# Nanobody variants against a DUF4437 domain-containing protein

The target was a DUF4437 domain-containing protein from Alphaproteobacteria: MTKAKLTRREGLTGIGTAAAAVALGGTAASAAQTADATAGTFDQSNVTWNTLDGIDHVWYHVLKVDPEAKTVDLLLKFAANQRIVLHRHHADYSTFIIQGELRLYDEEGSLTEIRPTASFVEKPAGGPPHTEGGGDVDCIAWFSNRGTDGMIYEILGPDNETLATLGLPEFHALWEAQDTPVQPVVPG

Starting nanobody, numbered sequentially along the chain: EVQLVESGGGLVQPGRSLTLSCAASGFTIKLNRMGWYRQAPGKQRELVAAILGSWTYYADSVKGRFTISRDNAKNSIYLQMNSLRPEDTALYYCAAAGIFRLDFEYWGQGTQVTVSS

This is the structural model for those sequences.
């Protein structure tokens, strides 16, 4: 058996949005940015964030894995001004942005989509490979994956070769290994 | 250093049972895919059974006769082989891969199982 070793790619670090503030005209744009910056932040103190070896700039917390319904719900946190590894989705999925914004990039590195706080997006399985990351602050998002037989994410290398897959068995193992998600309280 | 050490092989008569063990060191098995492969002389190595978390897989030729299990506290997996047949004769290997890996990357040295009258 030939030993295949995942090589950690040199990081996608250093690609940040360093937009210089240009004071040219418009007062409305300044007010909008100020209000956005001072809005309440998501209290993540009860979330236990986990990492996966070989996948930089993202943390996860699995909320539910249902093998019979073939669904996986999780929280993902994406590091500000970073991008995770190139990947492809194999399940239909929805996202809801809880904090910050999610920036998506095609495999050539071009920004293709920004999902701001409170946006809800649905995507079918089988879209083109992409990367994503946070904006000027970490992005926290809920992801719901559904309708898959066994593969949810496919991690890709530089030549679009498959380096890893994550599906229902992998997410179930991650869920079994992590702390229980925050549960509702029944009033006494 | 990662090591996988198989044990429990031997010579048994058809219809009898054996339990194979594989002790892992240098990593924890909890978030790793673990498996048993076998290779008969002159044949290609084939996957017999695999386990990840609560999920298991069995080759059709062993379903209902073989059971894979794991013990995270002992960092070990097991293969219970019941109703052994001469065609189960092979060198049995323990294998491991990280949860992200497509191919098994760590292999034991194998333990021989011989089913003969």
């Amino acid at each position: 058996m030939t030993k295949a070793k995942l090589t950690r790619r040199e990081g996608l670090t250093g690609i940040g949005t360093a937009a210089a503030a240009v004071a040219l005209g418009g007062t409305a744009a300044s007010a909008a940015q100020t209000a956005d910056a001072t809005a309440g932040t998501f209290d993540q103190s009860n979330v236990t964030w986990n990492t996966l070896d070989g996948i930089d700039h993202v943390w996860y917390h699995v909320l539910k894995v249902d093998p019979e319904a073939k669904t996986v719900d999780l929280l993902l946190k994406f590091a500000a001004n970073q991008r995770i590894v190139l990947h492809r989705h194999h399940a239909d999925y929805s996202t809801f942005i809880i904090q910050g914004e999610l920036r998506l990039y095609d495999e050539e590195g071009s920004l293709t989509e920004i999902r701001p706080t409170a946006s809800f997006v649905e995507k079918p399985a089988g879209g083109p490979p992409h990367t994503e990351g946070g904006g000027d602050v970490d992005c926290i998002a809920w992801f719901s994956n559904r309708g898959t037989d066994g593969m949810i994410y496919e991690i890709l290398g530089p030549d679009n070769e498959t380096l890893a897959t994550l599906g229902l068995p992998e997410f179930h193992a991650l869920w079994e290994a992590q702390d229980t998600p925050v549960q509702p309280v029944v009033p006494g | 250093e990662v090591q996988l050490v198989e044990s429990g092989g031997g010579l048994v008569q058809p219809g009898r049972s054996l339990t194979l063990s594989c002790a892992a060191s240098g990593f924890t098995i909890k978030l790793n895919r673990m498996g048993w492969y076998r290779q008969a002389p002159g044949k290609q190595r084939e996957l017999v059974a695999a386990i990840l978390g609560s999920w298991t897989y069995y080759a059709d030729s062993v379903k209902g006769r073989f059971t894979i299990s794991r013990d995270n506290a002992k960092n070990s997996i097991y293969l219970q082989m019941n109703s052994l047949r001469p065609e189960d004769t092979a060198l049995y290997y323990c294998a491991a891969a990280g949860i992200f890996r497509l191919d098994f990357e760590y292999w034991g040295q194998g333990t021989q199982v011989t089913v003969s009258s």

All structures and changes in binding were predictions, not measurements.

1. The first round combined S54K in the nanobody's CDR2 with D103I in CDR3. S54 hydrogen-bonded to target E176, while D103 had no stable target contact. Computed binding went down, and the starting design remained the current lead. The variant could not be placed reliably. Losing the serine's hydrogen bond may have mattered, but neither substitution was tested alone.

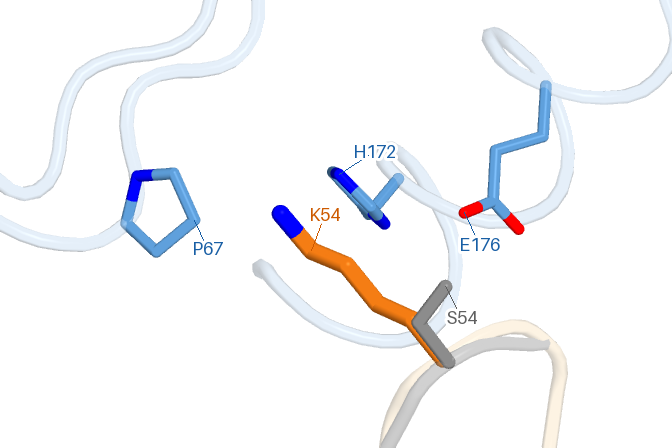
S54K overlaid on the earlier pose, with the old side chain gray, the new one orange, and target P67, H172 and E176 blue. Dashes in these pictures mark polar contacts in a single prediction; only those that persist from model to model count as bonds in the text.

2. I99T changed a CDR3 isoleucine that rested against target E170 and L174. It was predicted to weaken binding and was dropped. No dependable pose emerged, but the smaller, more polar threonine probably covered L174 less well.

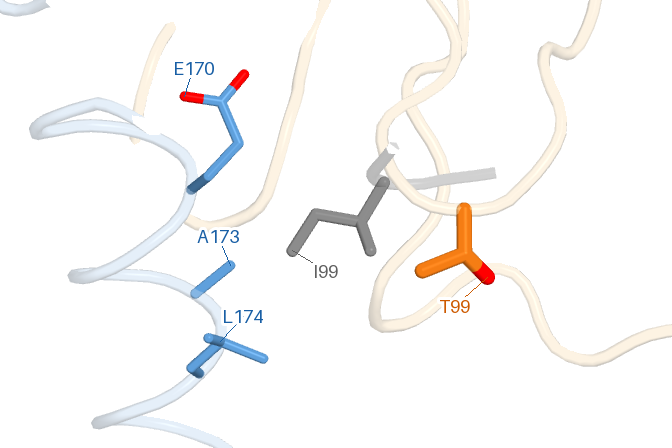
I99T with target E170, A173 and L174.

3. Y57E in CDR2 was paired with F100Y in CDR3. Y57 made no consistent contact, whereas F100 lay against target L52, D53, I55 and L166. Computed binding went up, and this variant became the current lead. Y100 touched target L52, A164 and L166 and hydrogen-bonded to the backbone of D53, while E57 found no steady partner. The added hydroxyl may have helped, but its effect could not be separated from that of Y57E.

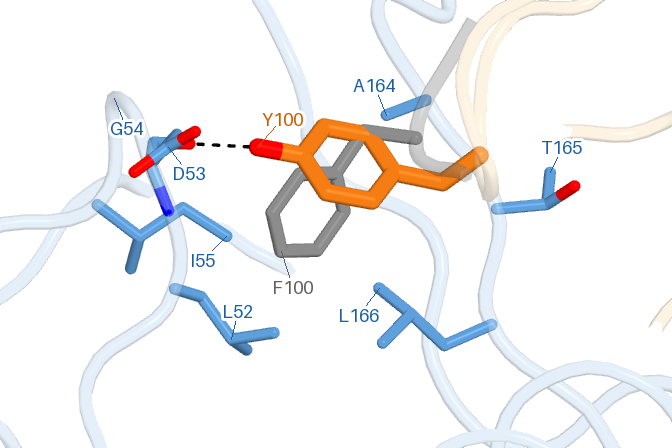
F100Y among target L52, D53, I55, A164 and L166.

4. W55Y replaced the CDR2 tryptophan that covered target P67, L168 and P169. Computed binding was essentially unchanged, so W55 stayed. In a shifted pose, the tyrosine met target P169 and H172, and nanobody S54 lost its backbone hydrogen bond to target E176. Another aromatic ring seemed an adequate substitute despite this rearrangement.

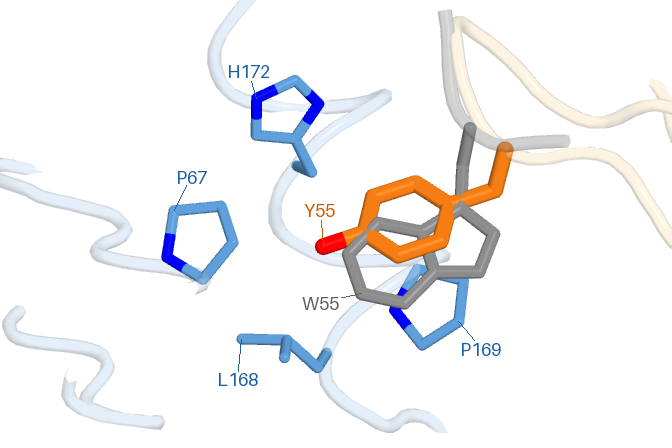
W55Y beside target P67, L168, P169 and H172.

5. L52G and S54A altered two CDR2 residues facing a target helix. Nanobody L52 sat against target P169, E170 and A173, and S54 hydrogen-bonded to target E176. Computed binding went down sharply, and both substitutions were discarded. The pose was uncertain. Glycine removed the leucine's packing surface and alanine removed the serine's hydroxyl, so either or both could have been responsible.

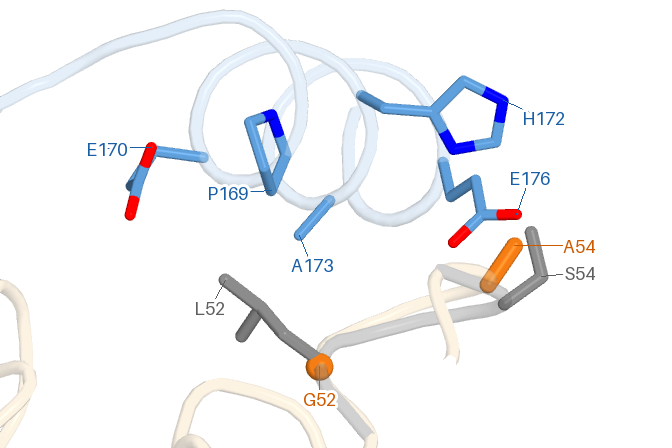
L52G and S54A overlaid on the earlier pose, near target P169, E170, A173 and E176.

6. W55S put serine in place of the tryptophan contacting target P67, L168 and P169. The substitution was predicted to weaken binding greatly and was not kept. There was no reliable pose, but the contrast with tyrosine suggested that this nonpolar patch needed a broad ring against it.

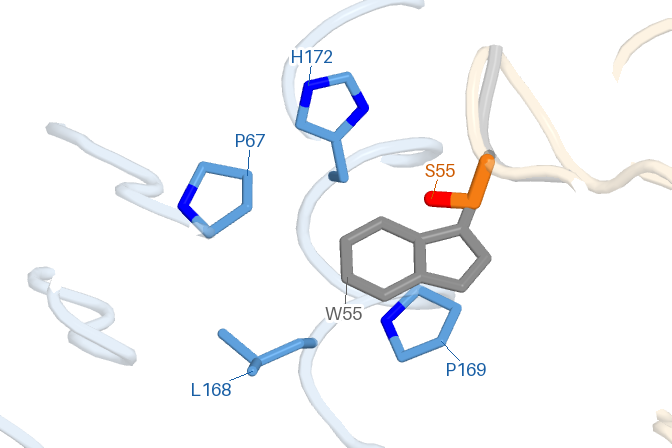
W55S overlaid on the earlier pose, with target P67, L168, P169 and H172.

7. L102Y changed a CDR3 leucine that touched target T162 in the current lead. Computed binding held about level, and L102 was retained. The tyrosine only grazed target L163 and A164, suggesting that close packing here contributed little.

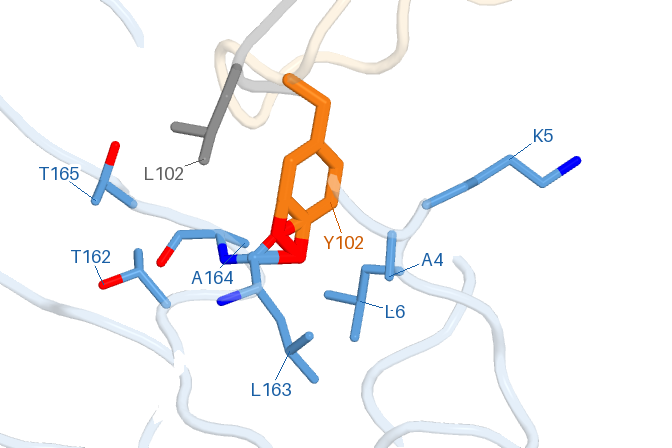
L102Y near target T162, L163, A164 and T165.

8. L52F introduced an aromatic ring where the nanobody's leucine met target P169, E170 and A173. Computed binding fell steeply, leaving the current lead in place. The variant had no well-defined pose. A rigid, larger ring may not have fitted the space that the branched leucine occupied against the helix.

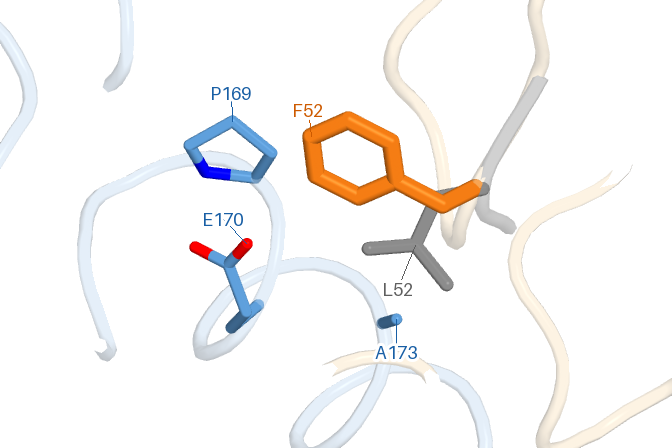
L52F overlaid on the earlier pose, against target P169, E170 and A173.

9. This round joined L31V in CDR1 with I99K in CDR3. L31 contacted target A173, L174 and A177, and I99 contacted target E170 and L174. The pair was predicted to weaken binding severely and was set aside. No trustworthy pose was obtained. Valine's shorter reach, lysine's charge beside L174, or both may have disrupted packing along the helix.

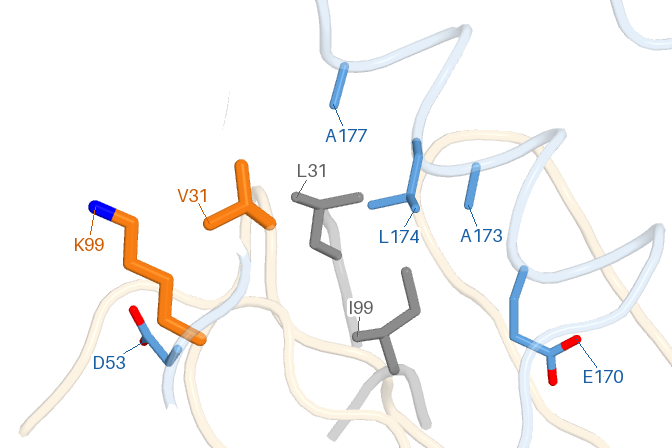
L31V and I99K with target E170, A173, L174 and A177.

10. L102F exchanged the leucine next to target T162 for phenylalanine. There was no appreciable change in computed binding, and the current lead stood. The ring lay against target T162 and T165. As with tyrosine, extra bulk appeared to be tolerated without benefit.

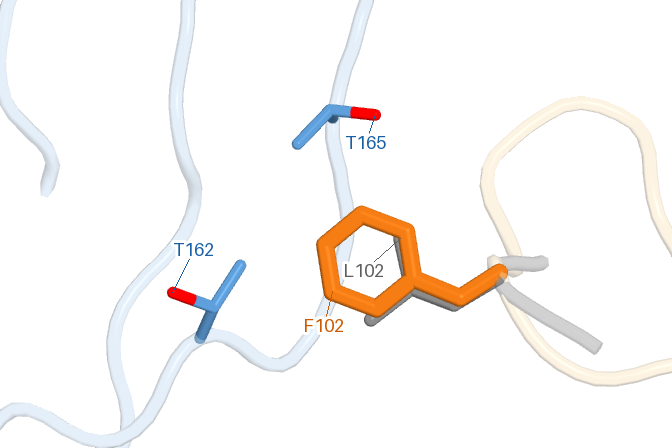
L102F beside target T162 and T165.

11. L52W placed tryptophan at the CDR2 position facing target P169, E170 and A173. Computed binding went down by a wide margin, so the leucine stayed. The complex could not be modelled with confidence, but crowding against the helix was plausible, as it had been for phenylalanine.

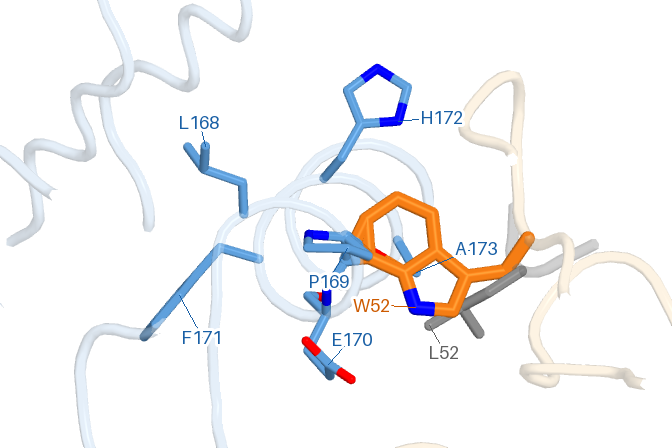
L52W alongside target residues L168 through A173.

12. L52H and S54N replaced the leucine on target P169, E170 and A173 and the serine bonded to target E176. Together they were predicted to weaken binding greatly, and neither was carried forward. The new contacts could not be established. Histidine's polar ring probably suited the leucine site poorly, although asparagine may also have disturbed the bonds to E176.

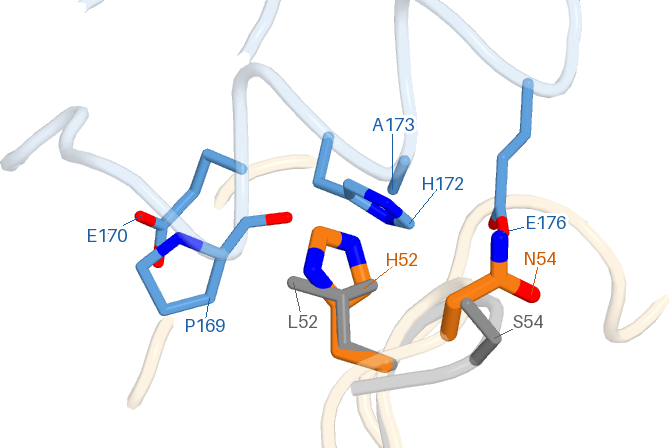
L52H and S54N overlaid on the earlier pose, near target P169, E170, A173 and E176.

13. R101E reversed the charge of a CDR3 residue that had no persistent target contact. It was predicted to strengthen binding and became part of the current lead. The pose shifted, E101 formed a salt bridge with target K5, and nanobody Y100 gained contact with target L6. A negative side chain probably suited the target's basic N-terminal stretch better than arginine did.

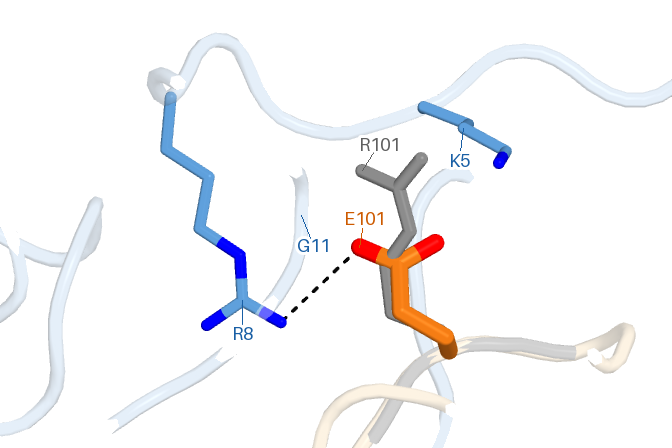
R101E with the previous nanobody overlaid on the new pose, near target K5, R8 and G11.

14. Y100R replaced the tyrosine that touched target L6 and A164 and hydrogen-bonded to the backbone of target D53. Computed binding went down, and the substitution was rejected. In an altered pose, arginine kept a bond to that backbone and lay along target L52, G54 and I55. Its charge may have been unfavorable in these largely nonpolar surroundings.

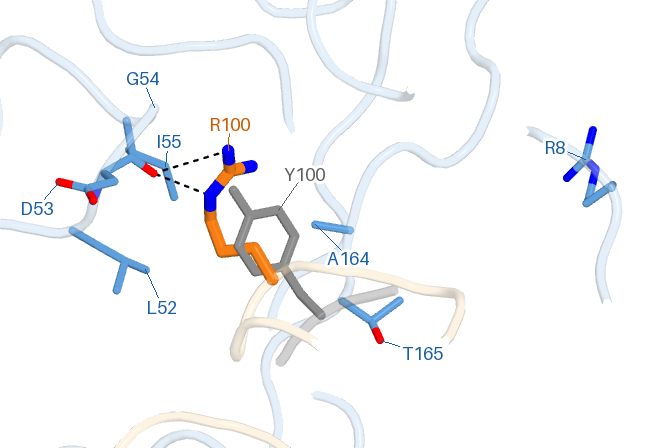
Y100R among target L52, D53, G54, I55 and A164.

15. Y100L exchanged the same tyrosine, with its contacts to target L6, A164 and the D53 backbone, for leucine. Computed binding went up, making this variant the current lead. The pose moved, and L100 nestled among target L52, I55, A164 and L166 without the hydrogen bond. Nonpolar fit therefore seemed to matter more here than bonding to D53.

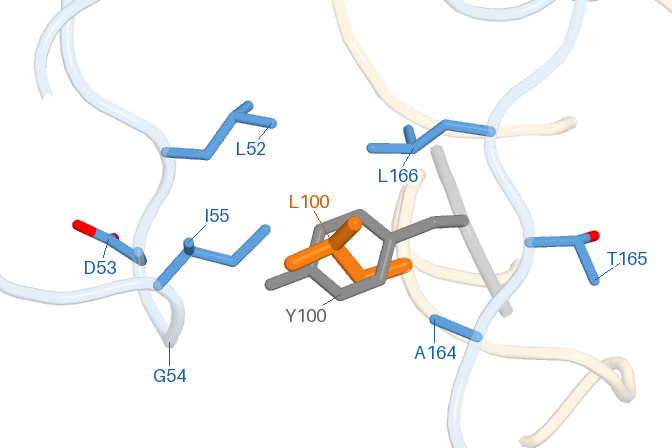
Y100L among target L52, D53, I55, A164 and L166.

16. I99R introduced arginine where isoleucine met target E170 and L174. Computed binding dropped heavily, and I99 was kept. No convincing pose was found. Although arginine could in principle pair with E170, the results with threonine, lysine and arginine were all consistent with a need for hydrophobic packing here.

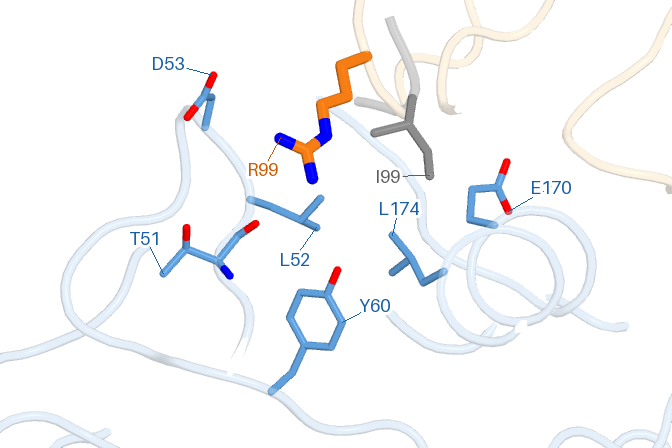
I99R overlaid on the earlier pose, near target L52, D53, E170 and L174.

The best design overall came from round 15: EVQLVESGGGLVQPGRSLTLSCAASGFTIKLNRMGWYRQAPGKQRELVAAILGSWTEYADSVKGRFTISRDNAKNSIYLQMNSLRPEDTALYYCAAAGILELDFEYWGQGTQVTVSS

It differed from the start by Y57E, F100L and R101E and was predicted to bind far more strongly. Its interface was modelled with moderate confidence.

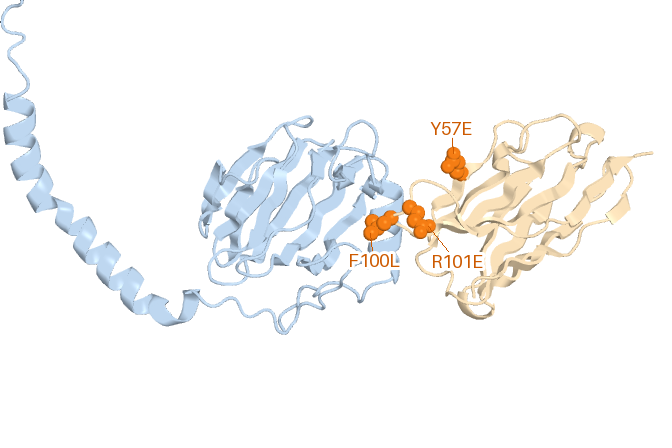
The whole final complex, with the target pale blue, the nanobody pale orange, and the side chains changed by Y57E, F100L and R101E as orange spheres.

The predictions favored a binder that covered the target helix from L168 to A177 with well-fitted nonpolar side chains. Nanobody L31, L52 and I99 supplied aliphatic packing, and position 55 called for an aromatic ring, either tryptophan or tyrosine. Around them, nanobody S54 hydrogen-bonded to target E176, R33 formed a salt bridge with target E170, and K30 touched target A177. The individual importance of several of these remained open, since K30 and R33 were never varied and L31 and S54 changed only alongside other residues.

In CDR3, the predictions preferred leucine at position 100 for the patch formed by target L52, I55, A164 and L166. They also preferred glutamate to arginine at 101, although its salt bridge to target K5 was not among the final design's contacts. Position 102 accepted leucine, phenylalanine or tyrosine about equally. The changes they disfavored were bulky rings, and probably glycine, at 52, a small polar residue at 55, polar or positive side chains at 99, and arginine at 100.